The starting design is an 86-residue minibinder that rests its second and fourth helices against the strands and loops of its target, a fervidolysin-like N-terminal prodomain domain-containing protein from Campylobacterales. Every structure and binding outcome described here is computed, and none has been measured.

Target sequence: MKIITIFFLLLASFVHASDNYYYQNNKQIKLTPVNSILRGNTNIDYYVNDKKILIGVSDKLIVKFYESSNLQKYLLEFNATVEKVLDVNLYLLKVKDKKSTLDVTNKLSEKEDIEYAHPDFLKTIKQR

Starting design: SDEEERRRREIKKKIKEILKELIEDNRENGGSLEEMLEALQKEKEVIELAKEIGLSTDKIIKIFLKVVDIAEGGEYDESDFDDYLQ

The predicted pose of the binder on its target:
Amino acid sequence: MKIITIFFLLLASFVHASDNYYYQNNKQIKLTPVNSILRGNTNIDYYVNDKKILIGVSDKLIVKFYESSNLQKYLLEFNATVEKVLDVNLYLLKVKDKKSTLDVTNKLSEKEDIEYAHPDFLKTIKQR
Amino acid sequence: SDEEERRRREIKKKIKEILKELIEDNRENGGSLEEMLEALQKEKEVIELAKEIGLSTDKIIKIFLKVVDIAEGGEYDESDFDDYLQ
């Protein structure tokens, strides 16, 4: 049996375990990572969405509760802090590591008391 | 009344125009979603117009976020708001 064949099968298993996405209208929108060194900004990971738009993901996310009684519970669960109160039941949260932003946002979107959650997307200026 | 219905349609049109301008201004400047929401909340005209037709600030924010998501592809028009502005 060829070692290359076994290695390829193992690699395929690992690659499919880490898809990046966010929720929009209860649908998963796929994000494709890009080489992140556009200007040496180390606090932002860049992706291309399904419309080929370059978007940045920082360590921040936006969450809207129907009712905020579980806010502190989720801050502890996800190791997050409230960066800003944007409106009633609407918060800008900061997570510890920008690499966890998508995962935390998606888990929040699945909670029953959360109306919506989105990464605080940073959009780049597009060429004409 | 007929005058009230005409006023309501004018208000919806103005709201759509202002939301569209906010989206385009932010895309040009490369701001974050949080910065777009702050700009929306400072638009006193949109907040007052929405209140006149029974839309809360919360609902206007929700509508705005949905249209921003559609506009990520760069092509949208005022009709994309219509499903959300009743």

On the binder's helix 2, Leu33, Glu34 and Leu37 meet a patch formed by the target's Ile62, Leu86, Leu92 and Asp120. Further along, Glu38 pairs with target Lys84, and Gln41 hydrogen-bonds to the backbone of target Leu86. On helix 4, Asp58 and Lys62 form salt bridges with target Lys64 and Glu115 respectively, Leu65 lies against target Tyr116, and Asp69 hydrogen-bonds to target Tyr22. Each candidate is made from, and compared with, the best design so far, called the parent sequence.

The first candidate carries L65G, which removes the helix 4 side chain that lies against target Tyr116. The change yields a far looser predicted binder, with no dependable placement on the target. Glycine leaves nothing to cover the aromatic ring and tends to destabilize helices, and either effect could contribute.

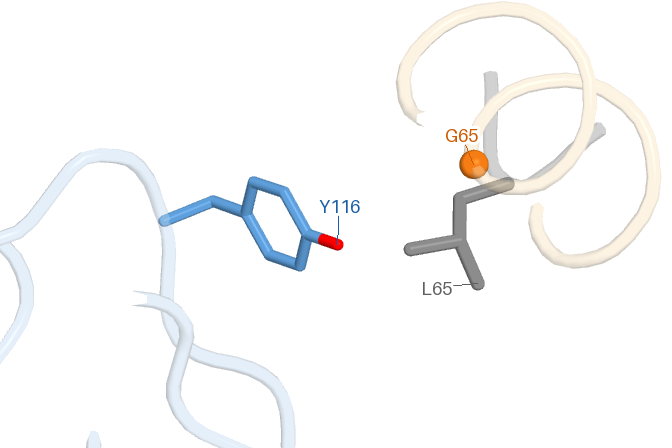
L65G is overlaid on the parent's pose near target Tyr116, with the old side chain gray, the new residue orange and the target's residues blue. Throughout, dashed lines are the polar contacts of just the one model drawn; the text follows the consensus of the predictions, so the two can differ.

L33P alters a helix 2 leucine that touches target Ile62 and Asp120 and makes backbone hydrogen bonds with Asp120 and Phe121. Its predicted effect on binding is strongly unfavorable, and no reliable complex emerges. Proline has no amide hydrogen to donate and cannot reach as far as leucine, so it probably disrupts both the backbone pairing and the nonpolar contact.

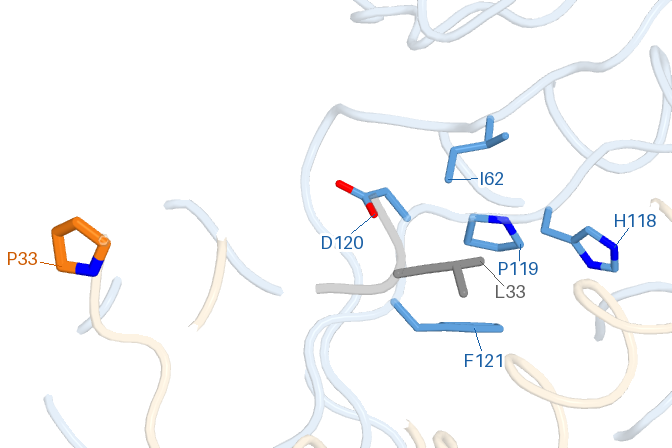
L33P is overlaid on the parent's pose among target Ile62, His118, Pro119, Asp120 and Phe121.

L65N puts a small polar amide in place of the leucine beside target Tyr116. The short version: much worse predicted binding. The model finds no convincing way to dock this candidate. Asparagine branches much as leucine does, which suggests that the site needs a nonpolar surface as well as something to fill it.

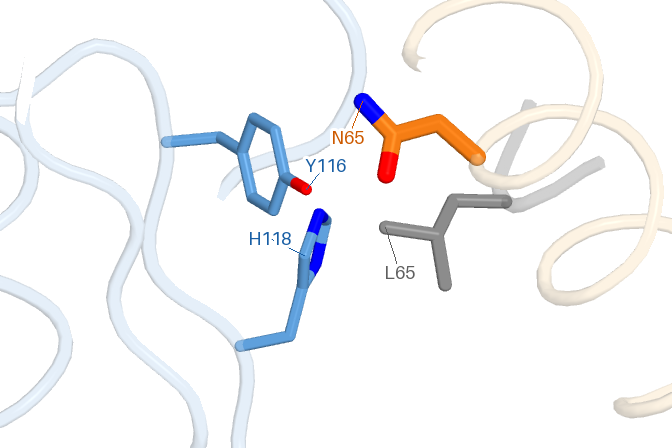
L65N is superimposed on the parent's pose beside target Tyr116 and His118.

L37Q replaces the helix 2 leucine that rests on target Ile62. Here the change lowers predicted binding sharply and leaves the binder's placement uncertain. Glutamine suits a helix, so the likelier problem is that its amide must give up water to lie against an isoleucine that offers no hydrogen bond in return.

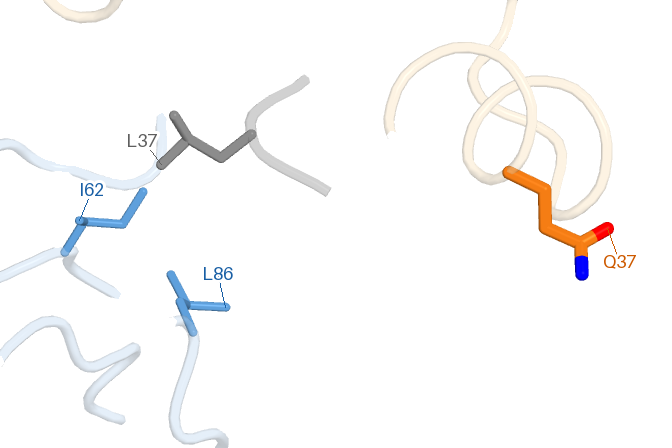
L37Q appears on the parent's pose with target Ile62 and Leu86.

E34D shortens a helix 2 glutamate that forms a salt bridge with target Lys84 and touches Leu86 and Leu92. Its backbone hydrogen-bonds to target Asp120, whose negative charge lies near its own. The candidate is modelled as a much looser binder, without a trustworthy pose. The shorter side chain plausibly holds its charge close to Asp120 while falling short of the compensating lysine.

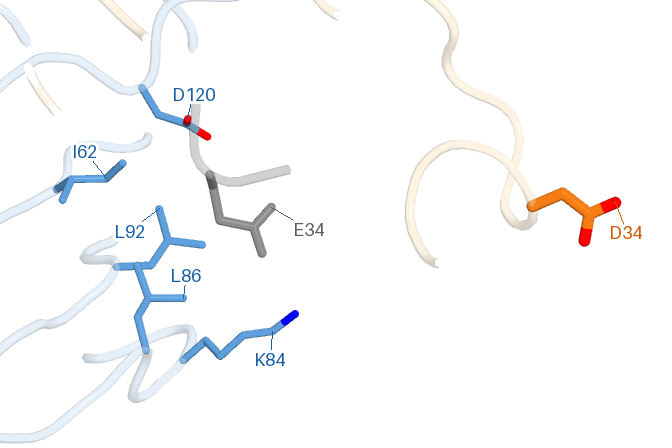
E34D is laid onto the parent's pose among target Ile62, Lys84, Leu86, Leu92 and Asp120.

E34T gives the same position, between target Lys84 and Asp120, a small neutral side chain with a hydroxyl and a methyl group. The computed effect on binding is favorable. Thr34 gives up the salt bridge and the Leu92 contact, but it keeps the Leu86 contact and the backbone bond, and adds a side-chain hydrogen bond to Asp120. Turning a repulsion into a hydrogen bond apparently outweighs the lost ion pair, which also points to charge as the trouble with aspartate. The E34T candidate becomes the parent sequence.

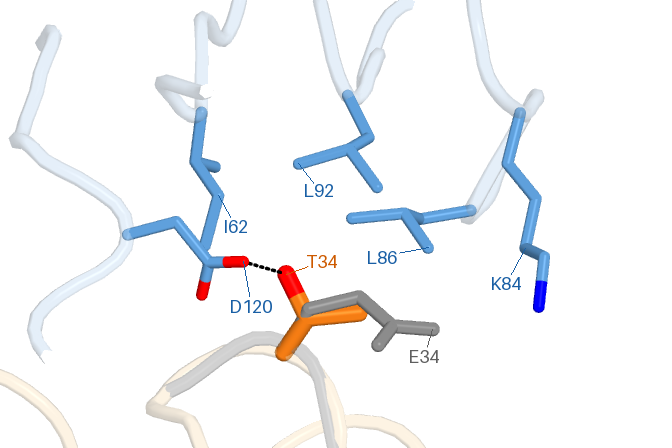
E34T is shown with target Ile62, Lys84, Leu86, Leu92 and Asp120.

K66M removes the charge from a helix 4 lysine that leans on target Asn25. In short, binding is expected to stay about the same. Met66 touches both Gln24 and Asn25 of the target, and binder Asp69 settles against target Tyr22. The lysine's charge seems dispensable, but the extra contact earns nothing, and the parent sequence stays.

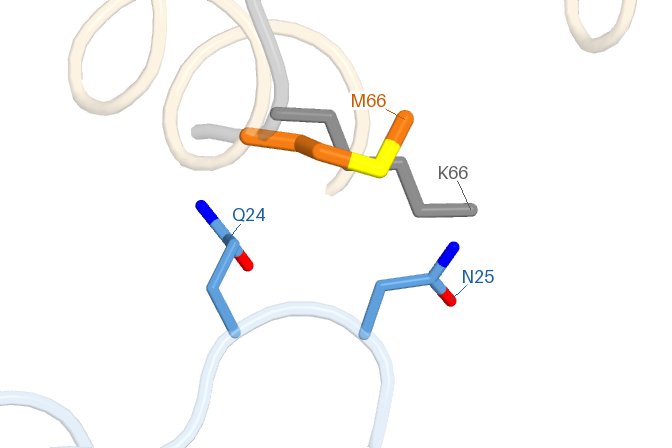
K66M is shown beside target Gln24 and Asn25.

I70L rearranges the branching of a helix 4 residue with no consistent target contact in the parent. Here predicted binding holds steady. Leu70 likewise finds no lasting partner, although binder Ile61 now meets target Leu90. The position is probably too peripheral to distinguish the two isomers, and the change is not kept.

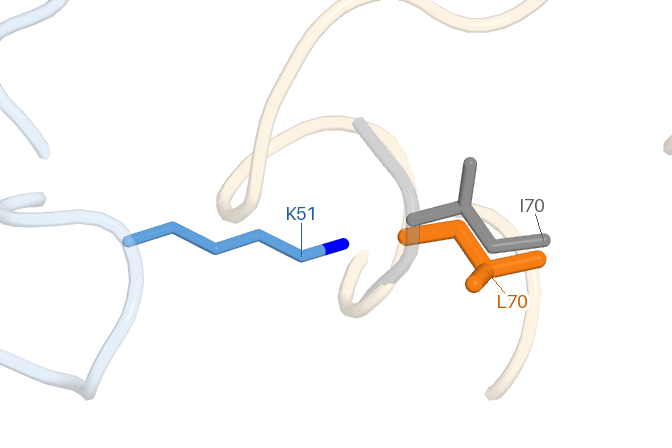
I70L is shown near target Lys51.

R27K exchanges one positive side chain for another on helix 1, where the arginine only grazes target Ile125 and Lys126. It yields a binder predicted to match the parent sequence. Lys27 has no persistent contact. Elsewhere, the backbone of binder Val68 gains a hydrogen bond to target Lys123 and binder Glu75 meets target Lys126, while binder Glu72 loses its contact and salt bridge with Lys123. These shifts appear to be minor or to cancel, and the arginine remains.

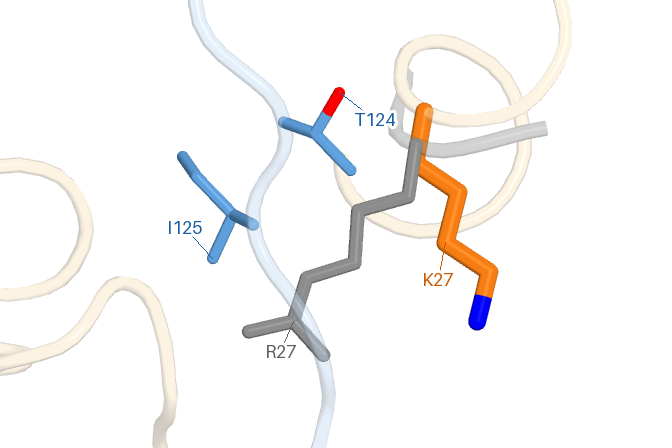
R27K is shown with target Thr124 and Ile125.

N26G strips the side chain from a helix 1 asparagine that brushes target Lys123. Its predicted effect on binding is neutral. Gly26 brushes the same lysine, so the amide presumably contributes little, and the parent sequence is retained.

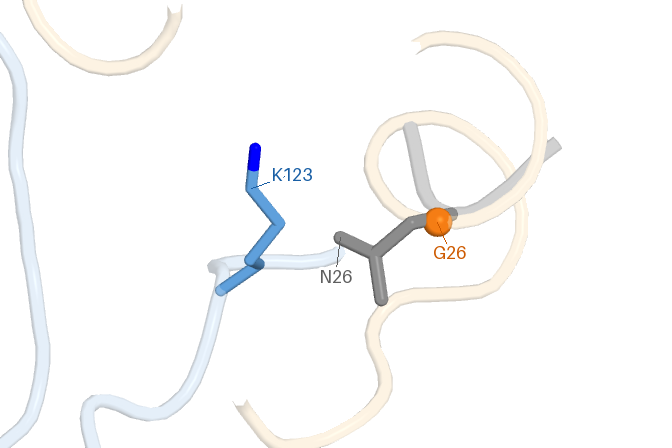
N26G is shown next to target Lys123.

R27I places a branched hydrocarbon where the arginine skims target Ile125 and Lys126. The expected result is no change in binding. Ile27 does settle against Ile125, and binder Met36 reaches target Lys123, but the change is not adopted. With arginine, lysine and isoleucine all faring alike, this position seems to lie outside the part of the interface that matters.

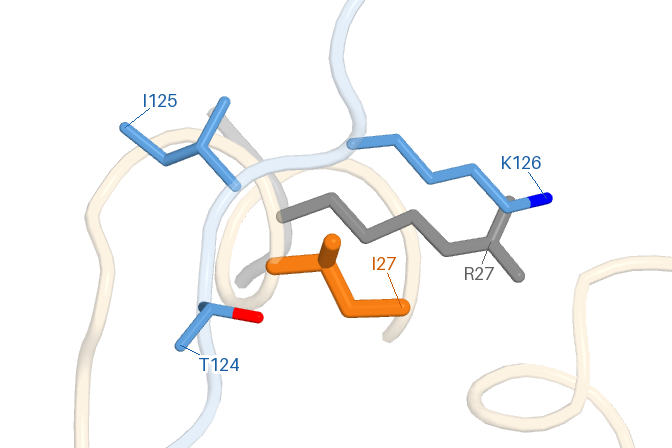
R27I is shown with target Thr124, Ile125 and Lys126.

G30P stiffens the loop before helix 2, at a glycine with no regular target contact. Here the change keeps modelled binding level. Pro30 lies against target Lys123, Thr124 and Ile125, and binder Glu72 meets target Ile53. Binder Asp58 trades one nearby negative charge, target Asp87, for another, Glu115. The loop evidently accommodates proline, but the contacts do not explain why the added surface brings no benefit. Glycine stays.

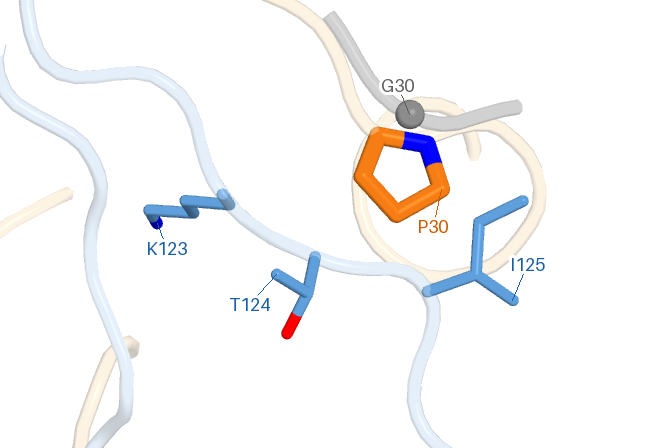
G30P is shown alongside target Lys123, Thr124 and Ile125.

K66F introduces an aromatic ring in place of the lysine on target Asn25. It yields a binder computed to be equivalent to the parent sequence, which is kept. Like methionine, Phe66 touches target Gln24 and Asn25. Binder Ile61 gains contact with target Leu90, and binder Glu72 loses its salt bridge to target Lys123. The polar amides beside position 66 probably offer little reward for a greasy side chain.

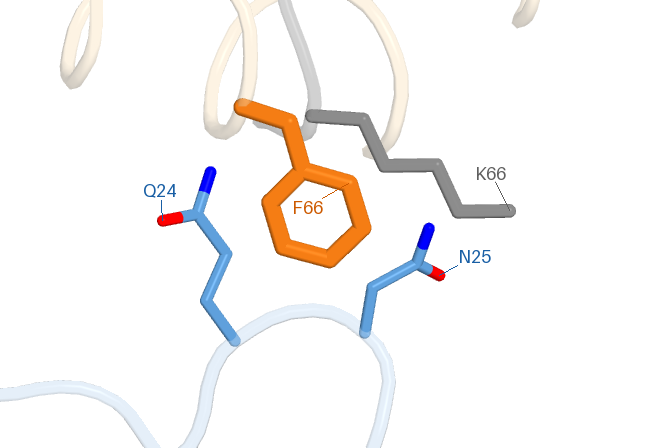
K66F is shown against target Gln24 and Asn25.

E28Q neutralizes a helix 1 glutamate that has no stable partner on the target. No effect on binding is predicted. Gln28 just reaches target Ile125, and binder Ile61 again meets target Leu90. The charge is probably too far from the main interface to count, and the change is set aside.

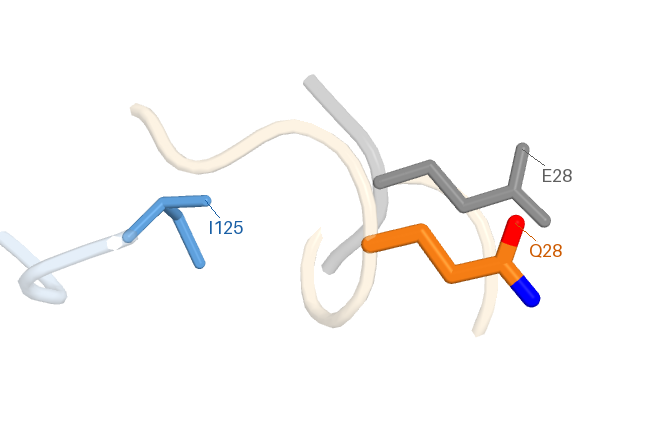
E28Q is shown near target Ile125.

L65K puts a long, positively charged side chain where leucine meets target Tyr116. The short version: binding is predicted to be far weaker. No credible bound arrangement is found. Lysine can interact well with aromatic rings, but here the cost of burying its charge presumably dominates, consistent with the response to asparagine.

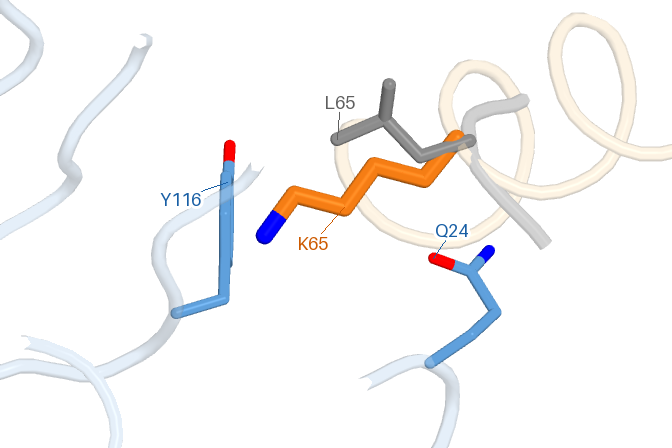
L65K is overlaid on the parent's pose with target Gln24 and Tyr116.

L65I keeps the size and nonpolar character of the residue on target Tyr116 but moves its branch nearer the backbone. Here the change raises predicted binding greatly. Ile65 touches target His118 as well as Tyr116. Around it, binder Thr34 meets target Leu92, binder Ile61 meets target Leu90, and binder Lys62 lies against Tyr116. Binder Asp69 no longer rests on target Gln24, and the salt bridge from binder Glu72 to target Lys123 disappears.

The Ile61 contact has also appeared without any benefit, so it is unlikely to explain the gain alone. More probably, isoleucine's shape fits the surface of Tyr116 and His118 and lets both helices seat better. The parent sequence now carries E34T+L65I.

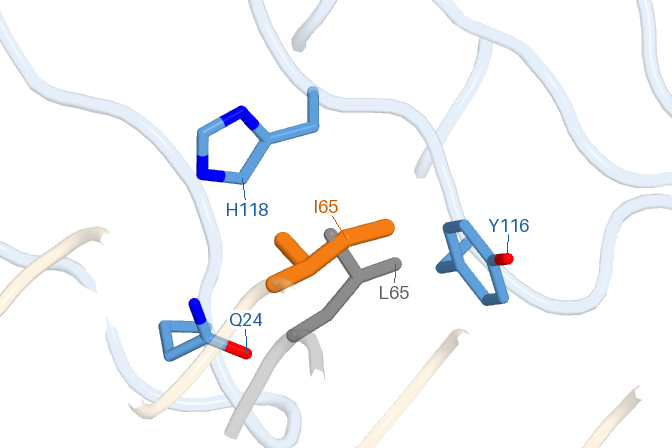
L65I is shown with target Gln24, Tyr116 and His118.

E72D shortens an acidic residue in the loop after helix 4, where it makes only glancing contact with target Ile53. The candidate is predicted to bind about as well as the parent sequence. Asp72 sits more fully against Ile53, and binder Asp69 touches target Phe121. An acid gains little from nonpolar neighbors, which may explain the flat result, and the change is not carried forward.

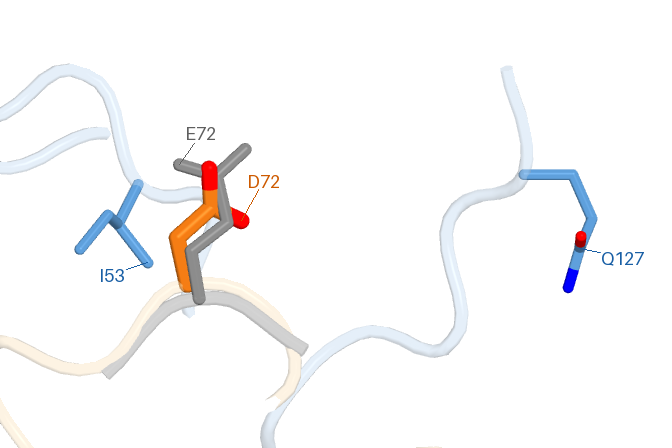
E72D is shown with target Ile53 and Gln127.

G73S adds a small polar side chain at a loop glycine with no lasting hold on the target. Its computed effect on binding is negligible. Ser73 merely grazes target Ile125, probably too lightly to matter, and the parent sequence stands.

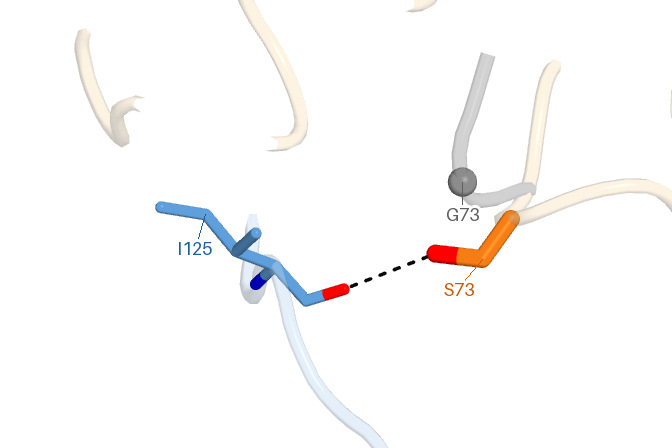
G73S is shown near target Ile125.

The best design overall is therefore E34T+L65I. It is predicted to bind far better than the starting design, and its interface is modelled with confidence.

Final design: SDEEERRRREIKKKIKEILKELIEDNRENGGSLTEMLEALQKEKEVIELAKEIGLSTDKIIKIFIKVVDIAEGGEYDESDFDDYLQ

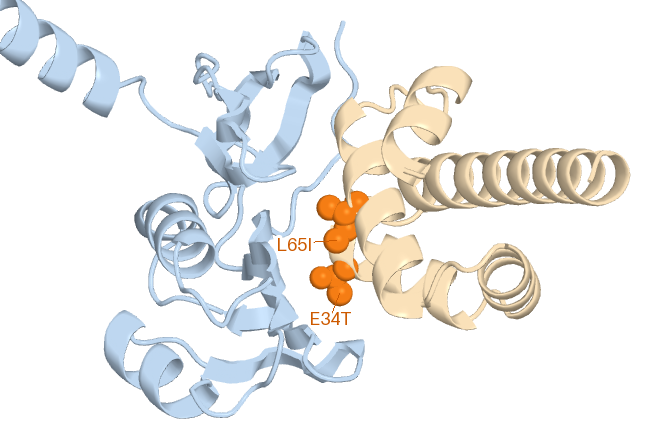
The whole final complex is shown with the target pale blue, the binder pale orange and the side chains that differ from the start as orange spheres.

For this target, the predictions favor a binder anchored by positions 33, 34 and 37 on helix 2 and position 65 on helix 4. Position 33 is served by a leucine that covers target Ile62 and has a backbone free to hydrogen-bond with the Asp120 and Phe121 loop. Position 34 does best with threonine, which offers a hydroxyl to target Asp120 and nonpolar surface to Leu86 and Leu92. Position 37 favors leucine over a polar amide. Position 65 calls for a branched hydrocarbon against target Tyr116 and His118, with isoleucine well ahead of leucine.

Polar contacts surround this core in the final model, although no candidate tests them directly. Binder Glu38, Asp58 and Lys62 pair with target Lys84, Lys64 and Glu115 respectively. Binder Gln41 bonds to the backbone of target Leu86, and binder Asp69 hydrogen-bonds to target Tyr22, Gln24 and His118.

The predictions argue against proline at binder position 33, an acid (especially aspartate) at 34, glutamine at 37, and glycine or a polar or charged residue at 65. Binder positions 26 to 28, 30, 66, 70, 72 and 73 tolerate the changes tried, but new contacts there bring no computed gain. The modelled improvements come from matching shape and charge at positions already in the heart of the interface.